# Fitting a minibinder to a Carboxydothermus islandicus metal-binding protein

The binder covers a surface formed by a helix near the target's N-terminus, neighbouring strands, and a helix end and loop near its C-terminus. The target is a metal-binding protein from Carboxydothermus islandicus, and the minibinder has 70 residues. Every complex here is a computed model, and every binding outcome is predicted rather than measured.

Target sequence: MVSVKNYLELCQIAKDLGAEDAKIISTEQVVTAPWVTLKCRYGCDSYNATHCCPPRTPSYKETREILNSYHYGVLIMTNSLPRTTPLVVKIEREIFLRGFYKAFGLGAGPCKLCTECNLERCRHPLEARPSMEACGIDVYATARAAGFNLEVLRDKEEQETCFGLILIE

Starting binder: MDELFKLLIQLNEEQAKALIQQPEVKERLEGVDKDLDSASNITEAVGEVFDSFSEEERNRLAAFVREQLQ

Computed backbone of the complex, before any changes:
């Protein structure tokens, strides 16, 4: 059984690697909903464009099943959309090296690792990660459930406030 | 997993600041060298002293945190 102190250490590791903030979240508190990918389906140029875009990502129902196979994750906050997924990947690796063999990260925004995505075989399988939203996660509701005050962040014109999630075990 | 821990990780900044004013918590955090200015820092500080709370103190703190989360 992982101790409370060991979980909370992972938050400091995330902050040391560059997250603006980090909190432990129960996977039961991660909010999934069918509406989340509507903008992807009907107004986004990235739909079906990469391995990290719907419909290639898990549906909200599949994501719930995945989340139910875990108990906790690290929810990170950043101030930079392009930095978020790379940071998630770094944190995922650190968590894995500490013995959490199921560690898996979800980033923010579309995959931009290649000029043109090779849909038959990803060229960067260790770095490519879908966003939370691409997997049907309501990022706003999830961050609020973790205790982030998103009204204050919006009032300060923080257009690049982004979240990532690293599933721990 | 401890019920208090599951409640702690849900606290926002205002609620976390209310928690550190509770006598049991204030006493334990007196020597902790951590900025208590955010929910994450407060939760991490409480985590450092988590095992020092008695069962009765954990129950009272859990009840207090449940009220804050309403």
């Amino acid at each position: 059984m992982v101790s409370v102190k060991n979980y909370l250490e992972l938050c400091q590791i995330a902050k040391d690697l560059g997250a603006e903030d980090a909190k432990i979240i129960s996977t039961e508190q991660v909010v999934t909903a069918p509406w989340v990918t509507l903008k992807c389906r009907y107004g986004c140029d990235s739909y079906n464009a990469t391995h990290c875009c719907p419909p290639r990502t898990p549906s909200y129902k599949e994501t719930r099943e995945i989340l139910n196979s875990y108990h906790y994750g690290v929810l990170i906050m950043t101030n930079s959309l392009p930095r978020t997924t790379p940071l998630v990947v770094k944190i995922e690796r650190e968590i894995f090296l500490r013995g959490f063999y199921k560690a898996f990260g979800l980033g923010a925004g579309p995959c931009k690792l290649c000029t043109e995505c090779n849909l038959e075989r990803c060229r960067h399988p260790l770095e490519a990660r879908p966003s939370m939203e691409a997997c049907g996660i309501d990022v706003y509701a999830t961050a609020r459930a973790a205790g982030f005050n998103l009204e204050v962040l919006r009032d300060k014109e923080e257009q690049e406030t982004c979240f990532g999630l690293i599933l721990i075990e | 997993m401890d019920e208090l821990f599951k409640l702690l990780i849900q606290l926002n900044e205002e609620q976390a600041k209310a928690l550190i004013q509770q006598p049991e918590v204030k006493e334990r955090l007196e020597g902790v060298d951590k900025d208590l200015d955010s929910a994450s820092n407060i939760t991490e500080a409480v985590g450092e002293v988590f095992d020092s709370f008695s069962e009765e103190e954990r129950n009272r703190l859990a009840a207090f945190v449940r009220e804050q989360l309403q």

Initially, binder Phe5 rests against target Val4, Tyr7, Leu8, Ile24 and Tyr72, while binder Ile9 lies along target Ile24 to Ser26. Each design mutates the incumbent, the best binder so far. Mutated positions always belong to the binder.

## Design 1

Do Ala39Ser and Phe50Ile leave binding intact?

Prediction: Yes, and they improve it greatly. In helix 4, Ala39 only grazes target Lys23, whereas serine's small hydroxyl hydrogen-bonds to it, and the residue also meets target Gly147. Ile50 keeps phenylalanine's contact with target Val4.

Elsewhere, binder Ile9 gains backbone hydrogen bonds to target Lys23 and Gln29, and binder Glu13 bonds to target Asn149. Binder Phe5 leaves target Tyr7 and Tyr72, and binder Ile9 leaves target Ile24. The added bonds may explain the gain, though neither mutation can be credited alone. This becomes the incumbent.

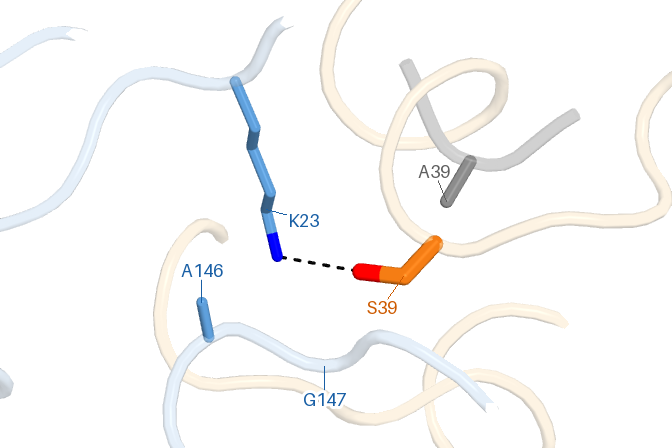
Ala39Ser beside target Lys23, Ala146 and Gly147, with the old side chain gray, the new one orange and target residues blue. Dashes in these pictures mark polar contacts in a single prediction; the text counts only contacts that most of the models share.

## Design 2

Is this binder improved by Leu11Tyr, Glu13Trp, Glu44Ile and Glu48Leu?

Prediction: It appears not; binding worsens sharply, and no reliable pose emerges. Tryptophan replaces the helix 2 glutamate bonded to target Asn149, and isoleucine cannot keep Glu44's salt bridge to target Lys15. Leu11 and Glu48 had only marginal contacts. Lost polar pairings or added bulk could be responsible.

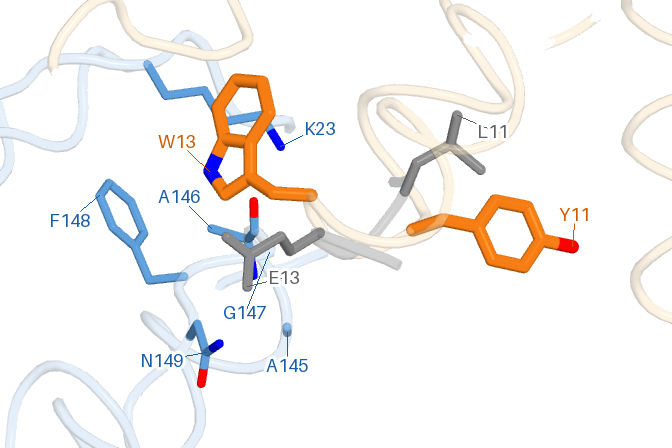
Leu11Tyr and Glu13Trp, overlaid on the earlier pose, near target Lys23, Gly147 and Asn149.

## Design 3

Good or bad for binding: Met1Gln, Gln10Leu, Asn12Thr and Glu44Thr?

Prediction: Very bad, with no dependable placement. Met1 lies against target Tyr7 and Tyr72, rings that probably suit its greasy side chain better than a polar amide. Glu44 also loses its charge, while Gln10 and Asn12 had little contact to lose. The incumbent stays.

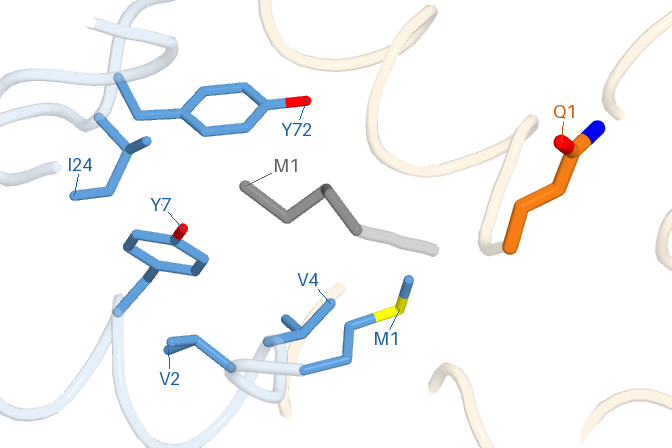
Met1Gln, overlaid on the earlier pose, near target Val4, Tyr7 and Tyr72.

## Design 4

If the incumbent acquires Gln10Lys and Leu11Phe, which way would binding move?

Prediction: Far downward, most likely; the binder finds no convincing pose. Gln10 only brushes target Gln29 and Ala145, and Leu11 brushes target Lys23, Ala146 and Gly147. Such light contacts do not explain the drop, though a new charge or rigid ring may fit poorly here.

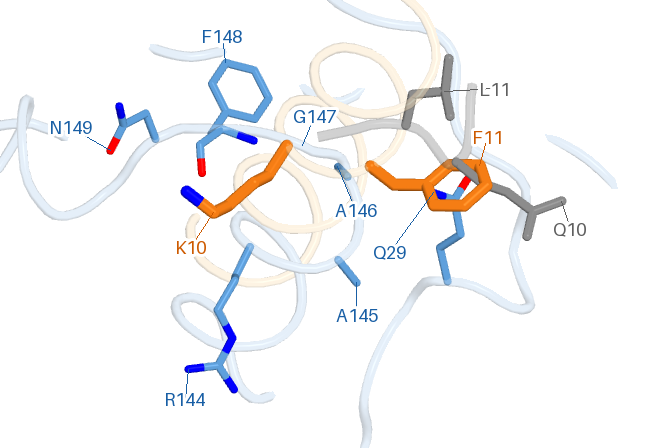
Gln10Lys and Leu11Phe, overlaid on the earlier pose, near target Gln29, Ala145 and Gly147.

## Design 5

What happens to binding in the Met1Ile, Phe5Leu, Gln10Met and Ile50Gln variant?

Prediction: It likely falls steeply, and the pose is uncertain. Binder Met1, Phe5 and Ile50 together cover target Val4, Tyr7, Leu8 and Tyr72. Reshaping the first two and making the third polar plausibly spoils that hydrophobic fit, with an unknown contribution from position 10.

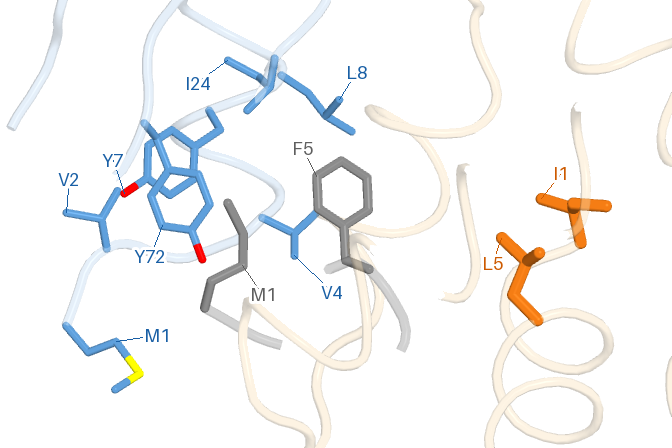
Met1Ile and Phe5Leu, overlaid on the earlier pose, near target Val4, Tyr7, Leu8 and Tyr72.

## Design 6

What is the expected binding outcome of Ser40Tyr and Glu44Gln?

Prediction: Probably much diminished binding, with no trustworthy pose. Ser40 hydrogen-bonds to target Asp21 and sits against target Lys23, where tyrosine's hydroxyl, at the end of a large ring, is unlikely to substitute. Glutamine also removes the salt bridge to target Lys15.

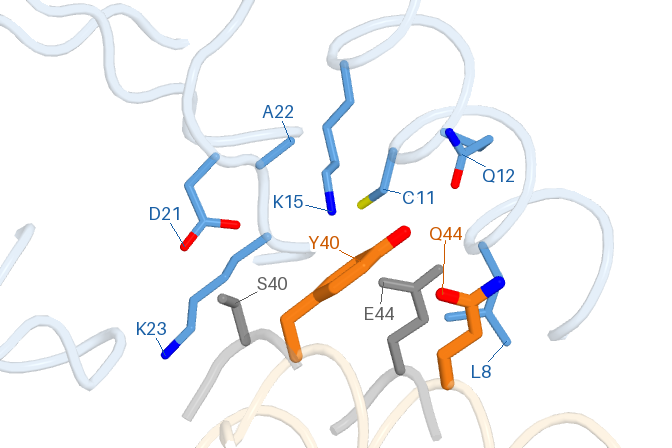
Ser40Tyr and Glu44Gln near target Lys15, Asp21 and Lys23.

## Design 7

Do Lys6Tyr, Asn12His, Glu13Asn and Glu48Phe leave binding intact?

Prediction: No, they impair it severely, leaving the placement unresolved. Three rings replace residues that merely skim target Tyr72, Gly147 and Leu8, respectively. The clearest suspect is position 13, since the shorter, neutral asparagine may not reach target Asn149.

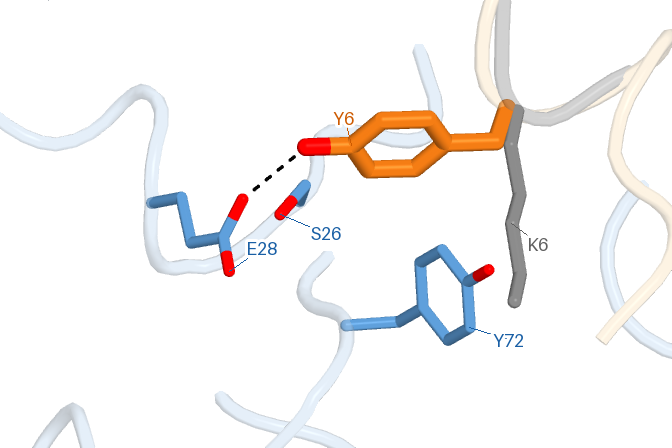
Lys6Tyr near target Ser26, Glu28 and Tyr72.

## Design 8

Is this binder improved by Met1Leu, Asp2Pro, Leu11Tyr and Ser39Asn?

Prediction: It appears not; binding is far worse and no firm pose forms. The first two mutations alter residues resting on target Tyr7, Tyr72 and Val4, and tyrosine again enlarges position 11. Asparagine can hydrogen-bond, but may be too large for serine's place between target Lys23 and Gly147.

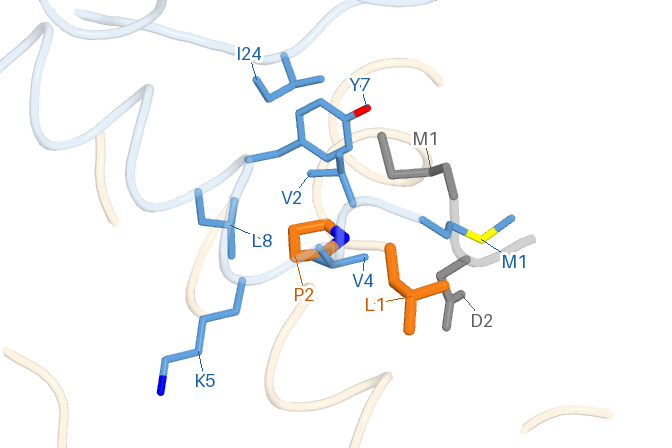
Met1Leu and Asp2Pro, overlaid on the earlier pose, near target Val4 and Tyr7.

## Design 9

Good or bad for binding: Ile9Glu, Gln10Val, Leu11Ser and Ile50Trp?

Prediction: Decidedly bad, without a credible pose. Ile9, in helix 1, nestles against target Ile25, Ser26 and Tyr72, where burying a carboxylate would probably be costly. Tryptophan also adds bulk beside target Val4, and the lightly engaged positions 10 and 11 shrink, so blame cannot be assigned.

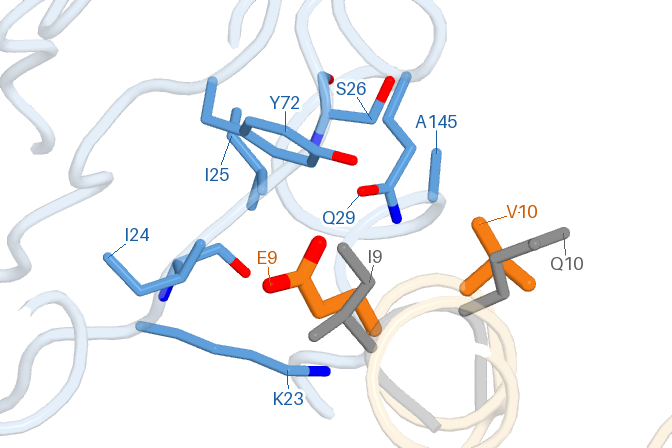
Ile9Glu and Gln10Val, overlaid on the earlier pose, near target Ile25, Ser26, Gln29 and Tyr72.

## Design 10

Suppose the incumbent takes on Met1Ser, Asp2Asn, Leu11Glu and Glu13Gln: where would binding go?

Prediction: Steeply downward, most likely, with no settled pose. Serine offers little to cover target Tyr7 and Tyr72. The other mutations rearrange charges near target Val4, Lys23 and Asn149. Glutamine could still hydrogen-bond at position 13, but this combination cannot show whether it would suffice.

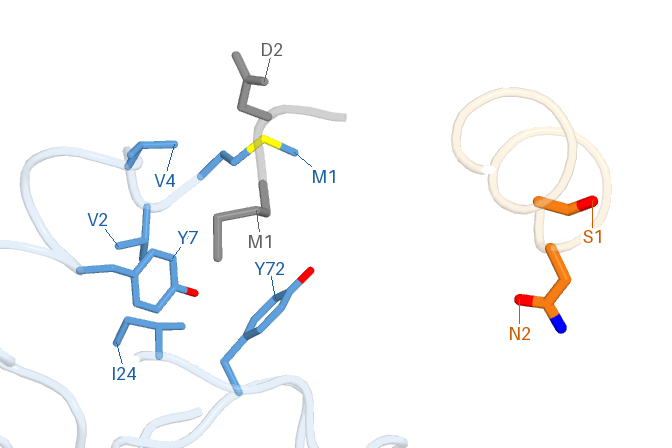
Met1Ser and Asp2Asn, overlaid on the earlier pose, near target Val4, Tyr7 and Tyr72.

## Design 11

What happens to binding in the Asp35Pro, Glu44Asp, Glu48Gln and Ser52Thr variant?

Prediction: It likely goes up. The shorter Asp44 gives up the salt bridge to target Lys15 and most of its contact with target Leu8, so that bridge appears dispensable here. Gln48 now rests on that leucine, which may prefer a neutral neighbour to a charged one.

Positions 35 and 52 make no steady target contact before or after, although proline could stiffen its loop. All four mutations carry forward in the new incumbent.

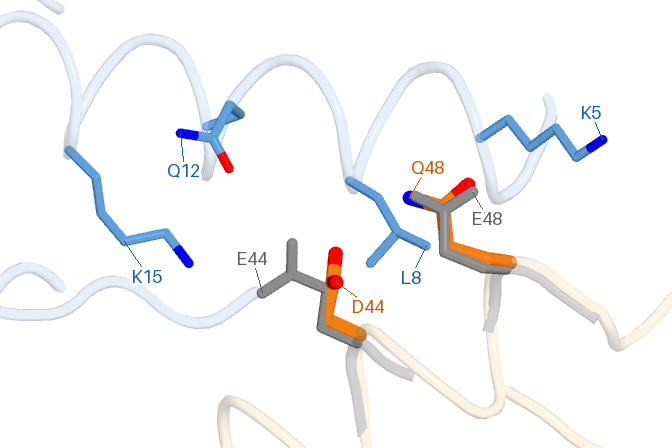
Glu44Asp and Glu48Gln near target Leu8, Gln12 and Lys15.

## Design 12

What is the expected binding outcome of Glu13Asp and Ile50Leu?

Prediction: Probably diminished binding. Aspartate keeps the charge but loses the bond to target Asn149, only grazing target Gly147. Leu50 still touches target Val4.

Binder Ile9 loses both backbone hydrogen bonds while regaining target Ile24, and binder Asn12 replaces Ser39 against target Gly147. Reach may matter at position 13, though the leucine could contribute. The incumbent stays.

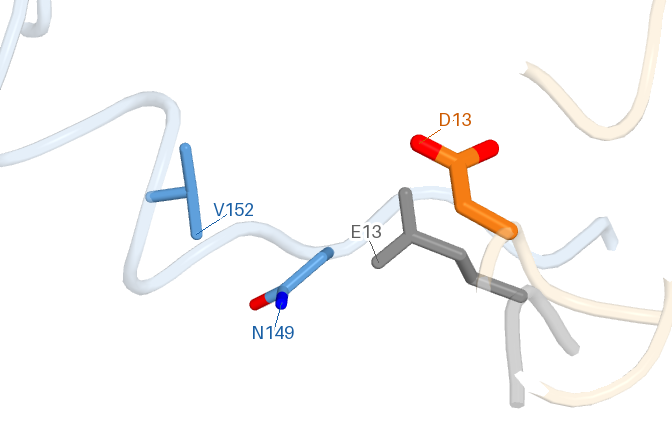
Glu13Asp near target Asn149 and Val152.

## Design 13

Do Asp2Leu and Ile9Asn leave binding intact?

Prediction: No, they damage it badly, and no reliable pose remains. Leucine would seem compatible with target Val4, which points suspicion at position 9. As with glutamate earlier, a polar group there probably cannot replace isoleucine's packing against target Ile25, Ser26 and Tyr72.

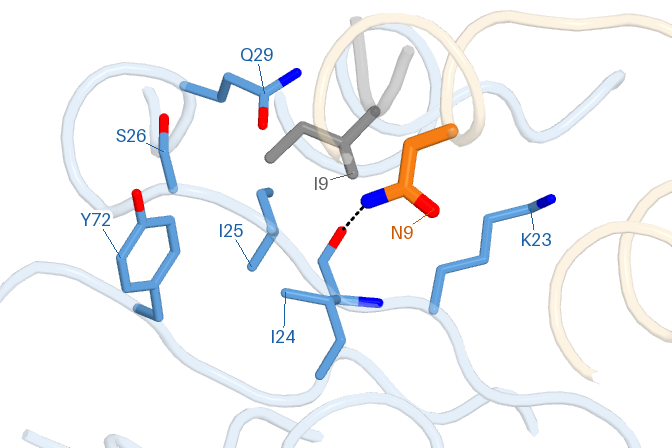
Ile9Asn near target Ile25, Ser26 and Tyr72.

## Design 14

Is this binder improved by Phe5Leu and Glu13Lys?

Prediction: It appears not; binding drops heavily and the placement is doubtful. Leucine offers target Val4 and Leu8 less surface than phenylalanine does, while lysine reverses the charge facing target Asn149. Either could be responsible.

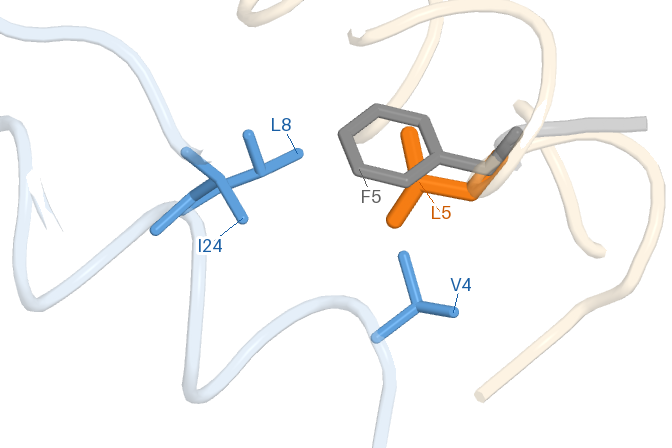
Phe5Leu near target Val4, Leu8 and Ile24.

## Design 15

Good or bad for binding: Met1Phe, Phe5Tyr, Ser40Ile and Gln48Ser?

Prediction: Very bad, with no convincing pose. Isoleucine has no hydroxyl for target Asp21, and serine may be too short to cover target Leu8. Position 1 gains a rigid ring beside the target's tyrosines, and position 5 brings a hydroxyl to a greasy patch.

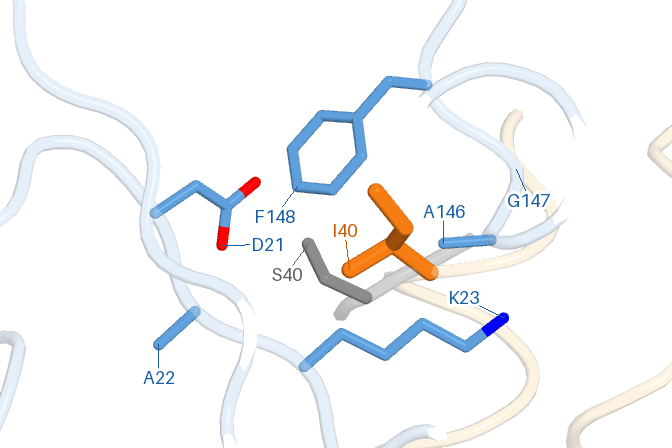
Ser40Ile near target Asp21, Lys23 and Gly147.

## Design 16

Were the incumbent to acquire Lys6Arg, Leu11Ile, Glu13Asp and Asp44Gln, which way would binding move?

Prediction: Far downward, most likely, despite new hydrogen bonds from Arg6 to target Tyr72 and from Gln44 to the backbone of target Leu8. Ile11 retains the incumbent's backbone bond to target Lys23.

However, Asp13 again misses target Asn149, binder Ile9 again loses both backbone bonds, and binder Phe5 trades target Leu8 for Tyr7. Glu13Asp is the mutation shared with Design 12, suggesting that the longer glutamate helps hold the binder in position.

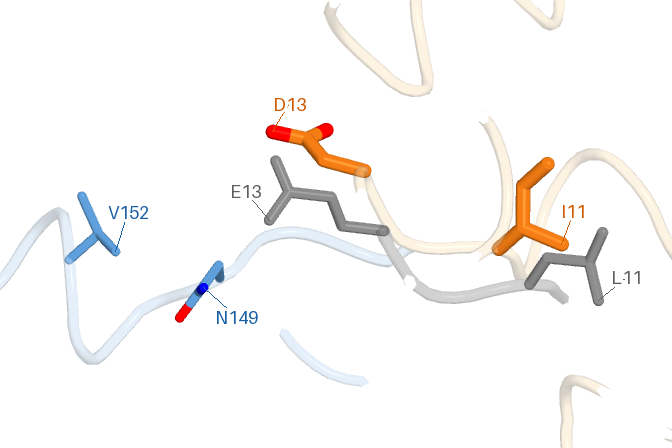
Leu11Ile and Glu13Asp with target Asn149 and Val152.

## Design 17

What happens to binding in the Asn12Leu, Ser39Tyr, Thr43Gln and Gly47Leu variant?

Prediction: It likely plummets, leaving no dependable pose. Ser39 and Thr43 sit against target Lys23, Gly47 skims target Val4 and Leu8, and Asn12 skims target Gly147. Enlarging three residues on one face of helix 4 may push it off the target.

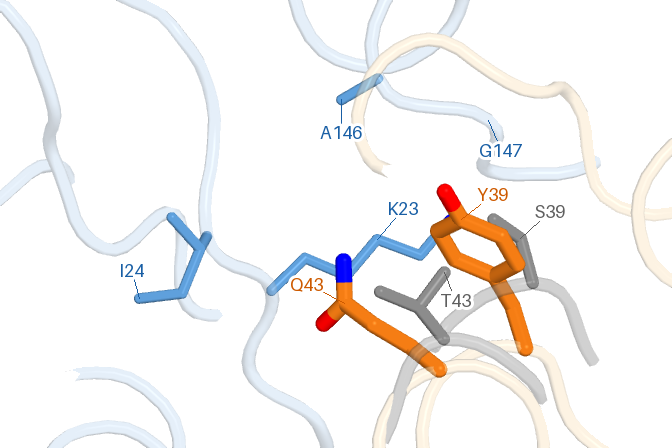
Ser39Tyr and Thr43Gln near target Lys23, Ile24 and Gly147.

## What the predictions favor

Design 11 is the best overall, predicted to bind far better than the start and with a confidently modelled interface. It carries Asp35Pro, Ala39Ser, Glu44Asp, Glu48Gln, Phe50Ile and Ser52Thr.

Final binder: MDELFKLLIQLNEEQAKALIQQPEVKERLEGVDKPLDSSSNITDAVGQVIDTFSEEERNRLAAFVREQLQ

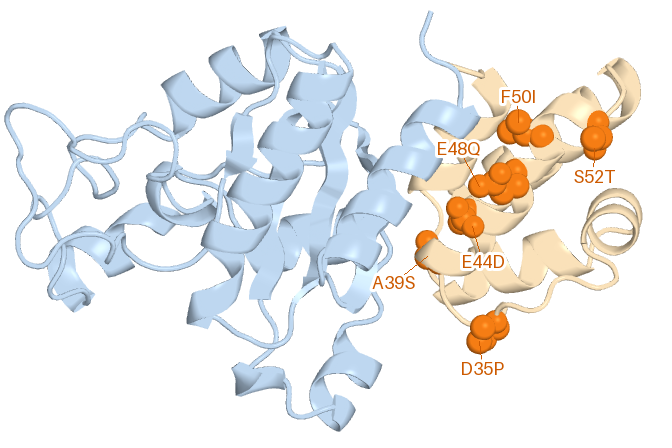
The final complex, with the target pale blue, the binder pale orange and side chains that differ from the start shown as orange spheres.

No mutation is tested alone, so these preferences are inferences. The predictions favor hydrophobic binder residues over the target's greasy surface: Met1 on Tyr7 and Tyr72, Phe5 on Val4 and Leu8, Ile50 on Val4, and Ile9 on Ile25, Ser26 and Tyr72. Neutral binder Gln48 also covers target Leu8.

Around target Lys23, they favor small hydroxyl-bearing side chains at binder positions 39, 40 and 43, with Ser39 bonding to that lysine and Ser40 to target Asp21. The binder backbone at positions 9 and 11 adds further bonds, and position 13 is best served by a glutamate long enough to reach target Asn149. A salt bridge to target Lys15 appears optional, and binder Lys34 remains a potentially repulsive neighbour of that residue.

The models argue against polar side chains at position 9, bulk at 39 and 40, rings at 11, and shortening Glu13. New hydrogen bonds elsewhere do not appear to compensate when the existing network is lost.